We start with a 118-residue nanobody, modelled against strands and loops of a threonine dehydratase from Bacillaceae.

Here is the target: MEYLLKSKSSAIPCLIEADPGSNLYMIRSADTSGQGFNTKEELIQWVEENWNPEDFEDPEELKQAIRRISAD

And here is our starting binder: QVQLVESGGGLVQAGGSLRLSCVVSGSIPSSNLFGWYRQAPGKQRELVAAIGSRGATYYVDSVKGRFTISKDNAKKTVYLQMNSLKPEDTADYFCNLIQFTERPLFVWGQGTQVTVSS

Predicted starting complex, target first:
């Protein structure tokens, strides 16, 4: 799964990649910095602690992305 | 050395369609982000659409339902299909690639002009 999520203040979108088949869990912040995780639970926890849905153009897209990653 | 060349711009009447192409030369890393940006006279450059290496897309609200970003990996080409064009879509359109290596690298095309007449 891959999600492009645009914050209100940035020129480029944030990125989430969560693919259990390839054991790939990572984010890219709007400054292009990236961070990998060992599990989907670690990725979800990090995003929930570090990204505020209200900072995004569509907060529901971020919440939906997290729900879909969690259910996978 | 990656290079981007845009094409497909031109003059079109409102309600018309155009398809922009962005041809990539050089090697594309597996972790990347392509974007179409536009800049109208007197305005700041804005992101119009983006496509991730795994196919996720983003569209700015003003073009949702009218524009479609896509890519053809075999041709190393990124497209922007623009339908139901409006005079407000008039701008210089730029293709962008972000290569997510250890130090992300930005590559820009030279742009292609789109003019939508009323």
């Amino acid at each position: 799964m891959e999600y492009l999520l645009k914050s209100k203040s940035s020129a480029i979108p944030c990125l989430i990649e969560a693919d259990p088949g390839s054991n790939l869990y990572m984010i890219r912040s709007a400054d292009t910095s990236g961070q990998g995780f060992n599990t989907k639970e670690e990725l979800i926890q990090w995003v929930e602690e570090n990204w505020n849905p209200e900072d995004f153009e569509d907060p529901e897209e971020l919440k939906q992305a997290i729900r879909r990653i969690s259910a996978d | 050395q990656v290079q981007l060349v845009e094409s497909g711009g031109g003059l079109v009447q409102a309600g018309g369609s155009l398809r922009l192409s962005c041809v990539v030369s050089g090697s594309i890393p597996s972790s990347n982000l392509f974007g179409w940006y536009r800049q109208a006279p007197g305005k700041q450059r804005e992101l119009v659409a983006a496509i991730g290496s795994r196919g996720a897309t983003y569209y700015v609200d003003s073009v949702k339902g009218r524009f479609t970003i896509s890519k053809d990996n075999a041709k190393k080409t990124v497209y922007l299909q623009m339908n139901s064009l409006k005079p407000e879509d008039t701008a210089d359109y730029f293709c962008n690639l972000i290569q997510f290596t250890e130090r992300p690298l930005f590559v820009w095309g030279q742009g292609t002009q789109v003019t939508v007449s009323s």

Every structure and outcome we discuss is predicted, not measured. Numbering runs sequentially along each chain, without an antibody scheme.

The binder's CDR2 lies along a target strand, with residues 54 to 56 making backbone hydrogen bonds to target Glu2. CDR1 covers target Leu4 and Pro13, while CDR3 reaches target Ile12, Arg28 and Thr32. This design is our first running best.

## Variant 1

We try L33I and F100Y. Leu33 rests on target Leu4 and Pro13, and Phe100 on target Arg28 and Thr32. This variant is predicted to engage the target less strongly than the running best. Tyr100 adds target Leu15 and a backbone hydrogen bond to Arg28, but Ile33 loses Pro13 and CDR2 sheds some packing, which may outweigh the gains.

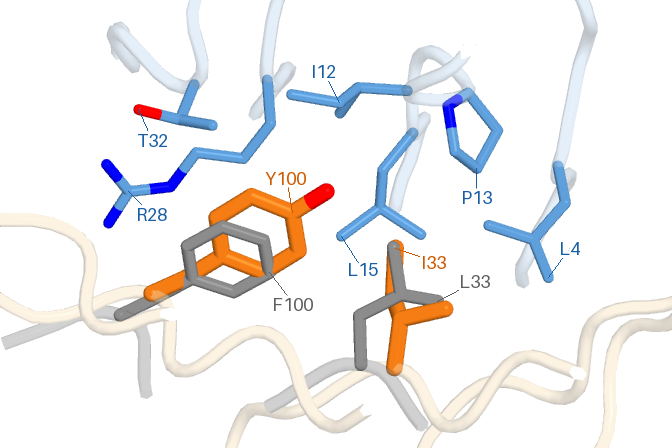
L33I and F100Y near target Leu4, Pro13 and Arg28, with old side chains gray, new ones orange and target residues blue. Throughout, dashed lines are the polar contacts of just the one model drawn; the description keeps to bonds found in a majority of the models.

## Variant 2

Y58N replaces a tyrosine that touches target Leu4 and Lys6 and hydrogen-bonds to Glu57. The edit is a predicted loss for binding. Asn58 bonds to the backbone of target Leu4, but seems too short to reach Lys6 and Glu57.

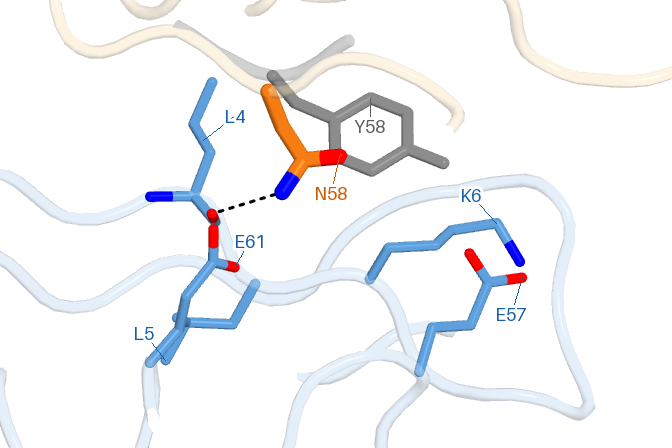
Y58N beside target Leu4, Lys6 and Glu57.

## Variant 3

G52R changes a CDR2 glycine that just grazes target Glu2 and Leu4. When it is applied, modelled binding weakens sharply. No reliable pose emerges, perhaps because arginine has no room so close to the strand.

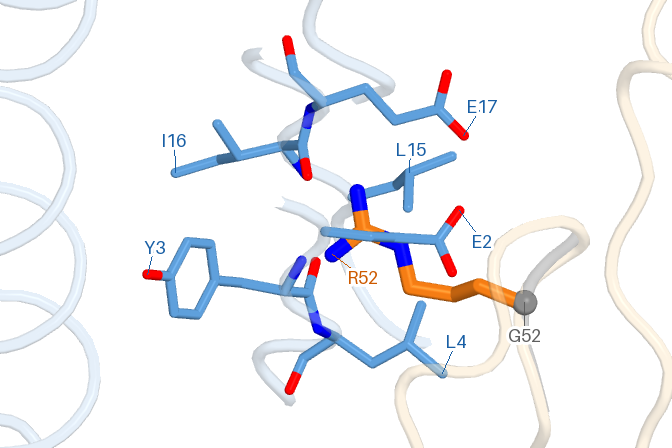
G52R laid onto the earlier pose, near target Glu2, Leu4 and Leu15.

## Variant 4

Now take S31G and Y58F. Ser31, in CDR1, brushes target Arg28, and Tyr58 hydrogen-bonds to target Glu57. With these edits, predicted binding weakens greatly, and the binder cannot be placed reliably. The missing tyrosine hydroxyl or a looser CDR1 could be responsible.

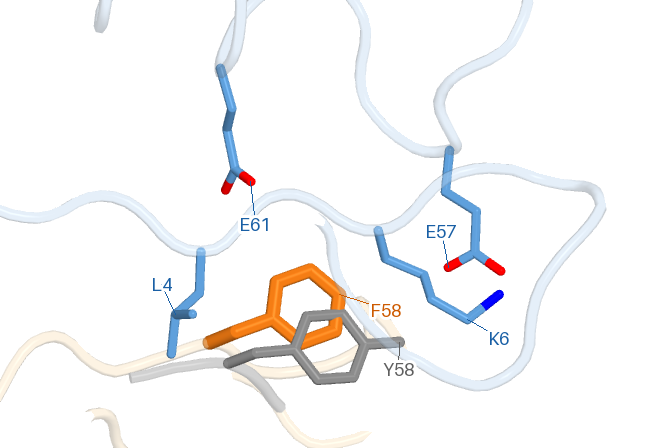
Y58F near target Lys6 and Glu57.

## Variant 5

A56S comes with L105E. Ala56 sits against target Glu2 and Tyr3, while Leu105 in CDR3 has no lasting contact. We expect this variant to engage less strongly than the running best. Ser56 adds a hydrogen bond to target Glu2 but leaves Tyr3, and Glu105 finds no partner. Lost packing may matter, as may the added charge.

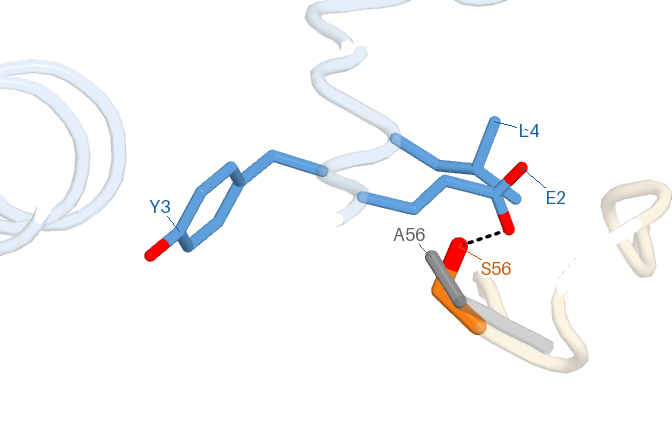
A56S beside target Glu2, Tyr3 and Leu4.

## Variant 6

P104L replaces a CDR3 proline resting on target Thr32. It is a computed loss for binding. Leucine touches the same threonine, so the contacts don't explain the result.

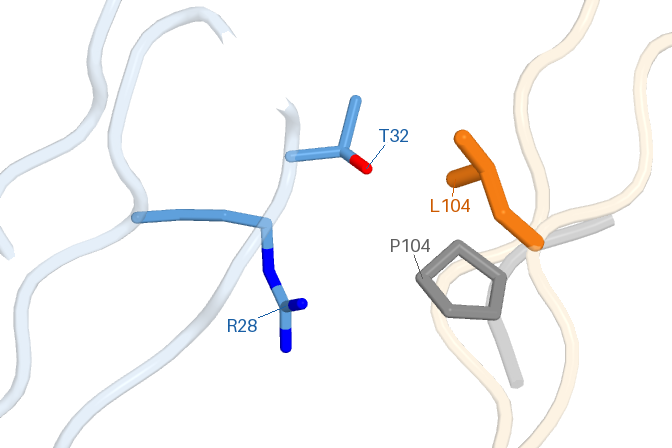
P104L near target Arg28 and Thr32.

## Variant 7

Here A56S joins I98A. Ala56 meets target Glu2 and Tyr3, and Ile98 in CDR3 meets target Ile12. When both are applied, binding is expected to weaken severely. We get no trustworthy pose; possibly nonpolar packing suffers in two loops at once.

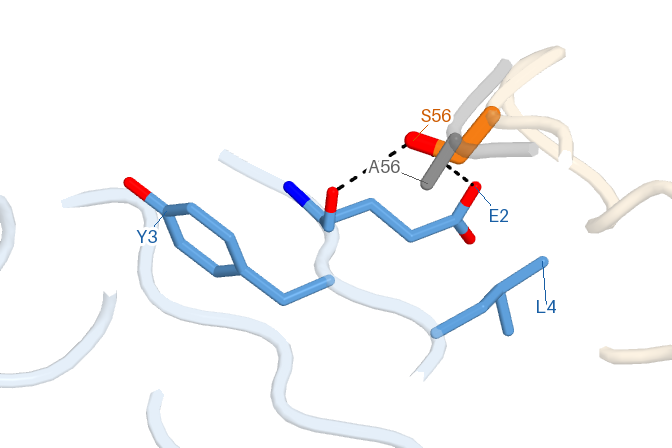
A56S near target Glu2 and Tyr3.

## Variant 8

Consider R54S and Y58E. Arg54 forms salt bridges with target Glu17 and Asp19, and Tyr58 bonds to target Glu57. With this pair, predicted binding falls steeply, leaving the pose uncertain. Removing a positive charge and adding a negative one probably suits these acidic neighbours poorly.

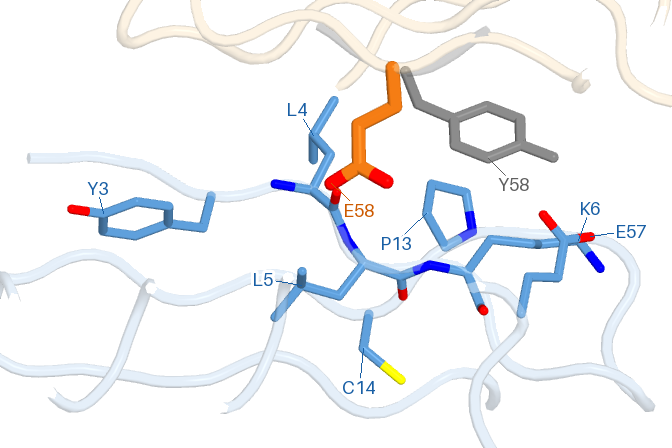
Y58E laid onto the earlier pose, near target Leu4, Lys6 and Glu57.

## Variant 9

Next are L33I and P104V. Leu33 covers target Leu4 and Pro13, and Pro104 touches target Thr32. This variant is predicted to engage more strongly than the running best, so we carry both edits forward. Both positions keep their partners. Framework Tyr37 gains target Ala11, while Tyr58 leaves target Leu4 and Ile98 leaves target Ile12. The beta-branched side chains may fit better, though we can't credit either alone.

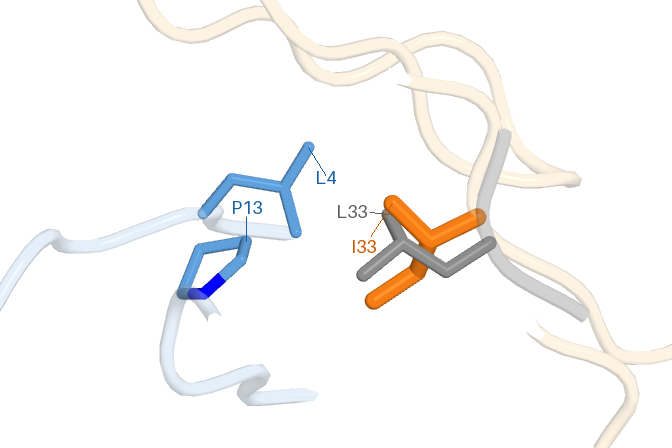
L33I against target Leu4 and Pro13.

## Variant 10

F100A removes a ring that now leans on target Arg28. The edit is a modelled loss for binding. Ala100 makes a backbone hydrogen bond to that arginine, and binder Ser31 and Ser53 bond to target Glu17, but these apparently cannot replace the ring's packing.

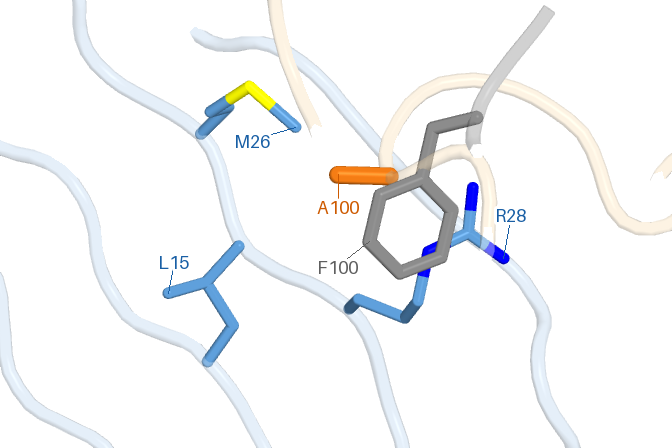
F100A near target Leu15, Met26 and Arg28.

## Variant 11

G52Q and R54Q both alter CDR2. Gly52 skims target Glu2 and Leu4, while Arg54 contacts target Glu2 and Glu17 and pairs with Asp19. When they are applied, predicted binding weakens drastically. Without a dependable pose, we can only suspect crowding and the lost charge.

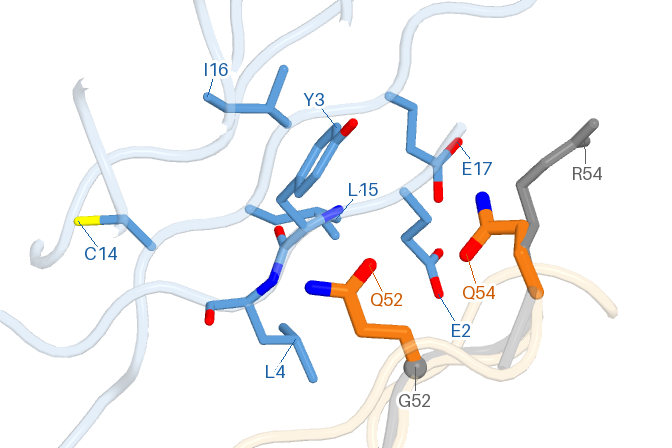
G52Q and R54Q laid onto the earlier pose, near target Glu2, Leu4 and Glu17.

## Variant 12

We turn to S31T and F100Y. Ser31 has no regular partner, and Phe100 lies against target Arg28. With these edits, predicted binding improves, and both enter the running best. Tyr100 spans target Leu15, Arg28 and Thr32, while Thr31 brushes target Leu15, Glu17 and Met26. Broader coverage may help, but F100Y also appeared in the weaker first variant, so context seems to matter.

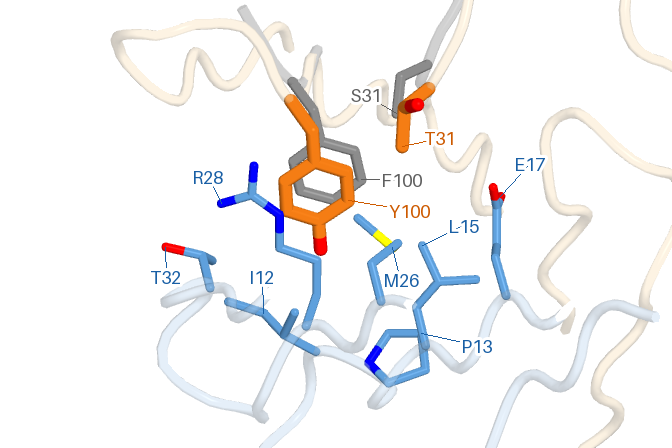
S31T and F100Y near target Leu15, Met26, Arg28 and Thr32.

## Variant 13

G52R and Y100R replace the glycine beside target Glu2 and Leu4 and the ring across target Leu15, Arg28 and Thr32. This variant is predicted to engage far less strongly than the running best, with no convincing pose. Arg100 might repel target Arg28, but G52R alone was already very damaging.

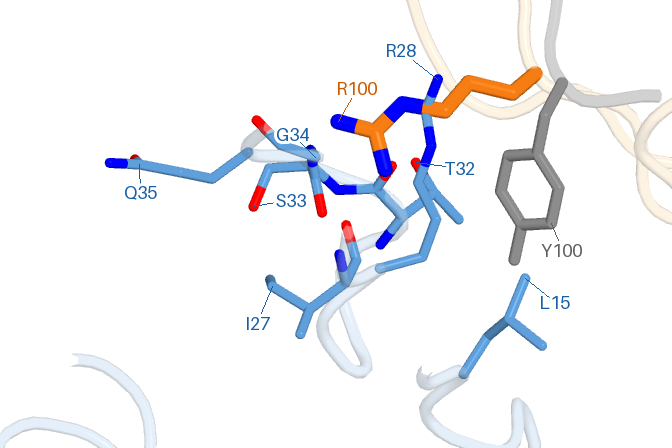
Y100R laid onto the earlier pose, near target Leu15, Arg28 and Thr32.

## Variant 14

Take G55E and I98V. Gly55 makes a backbone hydrogen bond to target Glu2, and Ile98 grazes target Ile12. The pair is a predicted loss for binding. The bond survives and Val98 settles against target Ile12, but binder Ile33 loses target Pro13. A new acid beside target Glu2 may be unwelcome.

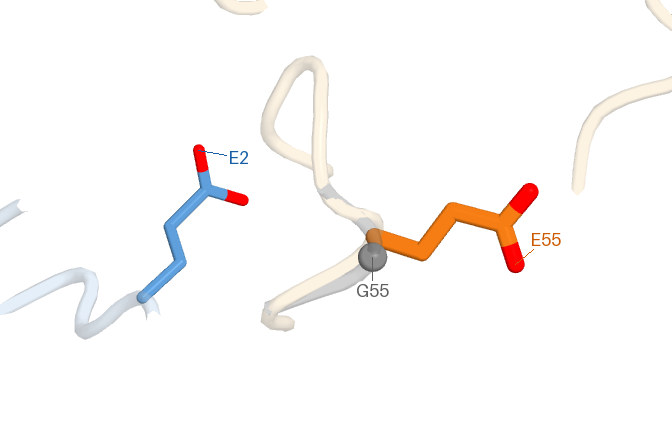
G55E beside target Glu2.

## Variant 15

T31Y comes with Y58A. Thr31 lightly touches target Leu15, Glu17 and Met26, and Tyr58 holds target Lys6 and Glu57. When both are applied, we expect binding to weaken greatly. Tyr31 meets target Leu24, Ala58 reaches only target Leu4, and binder Asp61 sits near target Glu57. Lost contacts and charge repulsion could both contribute.

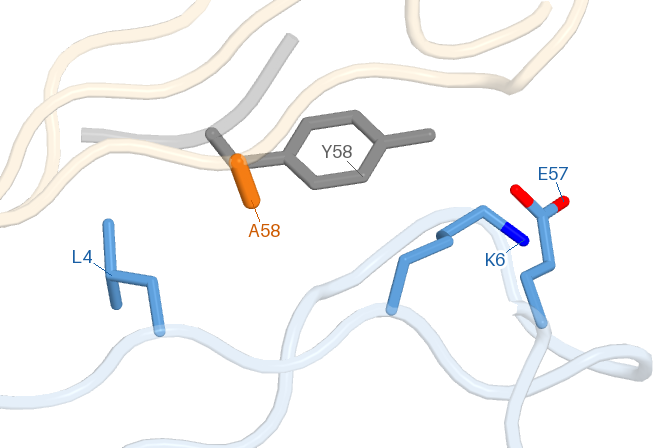
Y58A near target Leu4, Lys6 and Glu57.

## Variant 16

Now we have I51M and Y58V. Ile51 skims target Leu4, and Tyr58 contacts target Lys6 and Glu57. With these edits, predicted binding holds about steady, and the running best stays. Met51 changes little, but Val58 nestles against target Leu4, Leu5 and Pro13, and binder Lys64 forms salt bridges with target Asp58 and Glu61. These gains plausibly offset the missing tyrosine.

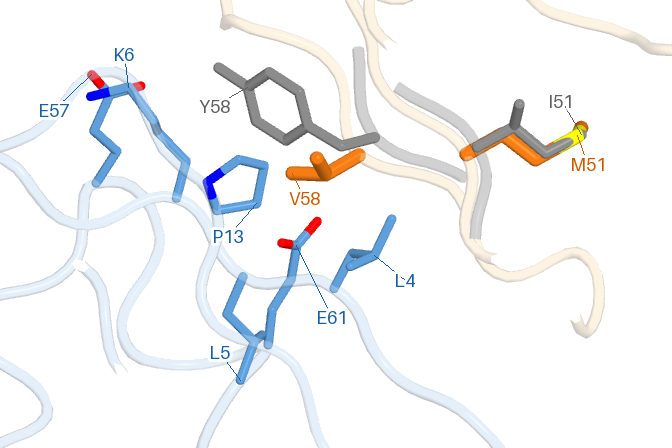
I51M and Y58V near target Leu4, Leu5, Pro13 and Glu57.

## Variant 17

Consider I33V and G55N. Ile33 covers target Leu4 and Pro13, and Gly55 bonds to target Glu2. This variant is modelled as engaging far less strongly than the running best. Asn55 keeps the backbone bond, but Val33 loses target Pro13 and binder Tyr100 loses target Thr32. Valine may be too short, or the loop may need glycine's flexibility.

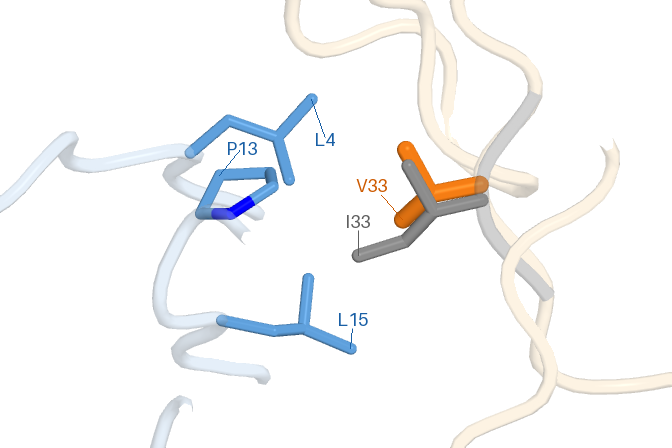
I33V near target Leu4, Pro13 and Leu15.

## Variant 18

S53G trims a CDR2 serine in faint contact with target Glu2 and Glu17. It is a predicted gain for binding, and we keep it. Gly53 only grazes target Glu2; elsewhere, Ile98 closes onto target Ile12 and Leu47 leaves target Lys6. The local contacts don't explain the gain, though glycine may let the loop settle more comfortably.

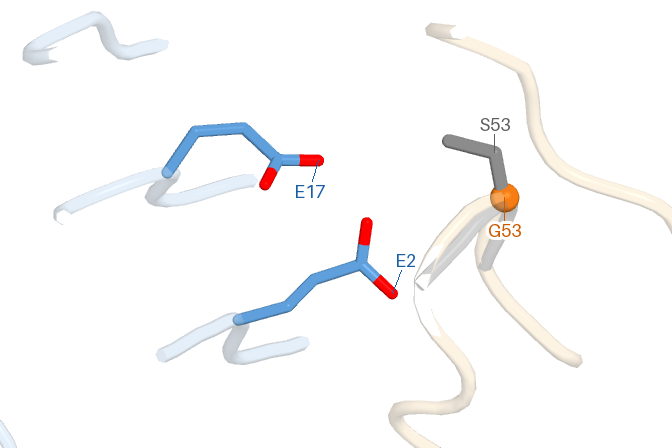
S53G near target Glu2 and Glu17.

## What the predictions favor

Our overall best carries S31T, L33I, S53G, F100Y and P104V. It has a confidently modelled interface and is predicted to bind far better than the start.

Its sequence is: QVQLVESGGGLVQAGGSLRLSCVVSGSIPSTNIFGWYRQAPGKQRELVAAIGGRGATYYVDSVKGRFTISKDNAKKTVYLQMNSLKPEDTADYFCNLIQYTERVLFVWGQGTQVTVSS

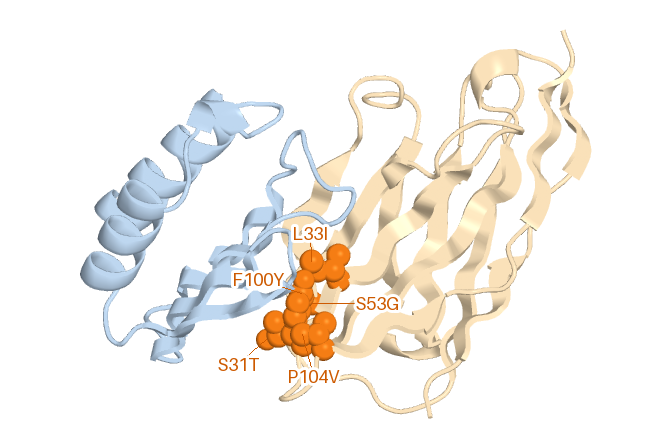
The final complex, with the target pale blue, the binder pale orange and the changed side chains as orange spheres.

So what does this target want? The predictions favor a CDR2 whose residues 54 to 56 make backbone hydrogen bonds to target Glu2. That means glycines at binder positions 52, 53 and 55, alanine at 56, and arginine at 54 facing target Glu17. Tyrosine at 58 reaches target Lys6 and Glu57, although valine, alongside I51M, does about as well.

They also favor broad packing around that anchor. Binder Ile33 covers target Leu4 and Pro13, Thr31 meets target Met26, and aromatic Tyr100 spans target Leu15, Arg28 and Thr32. Nonpolar side chains at binder positions 98, 104 and 106 cover target Ile12 and Thr32, while framework Tyr37 and Leu47 hold target Ala11 and Pro13.

Single edits argue against arginine at binder position 52, asparagine at 58, alanine at 100 and leucine at 104. Paired edits suggest, less certainly, that we avoid making CDR2 more acidic or shortening the side chains at 33 and 98.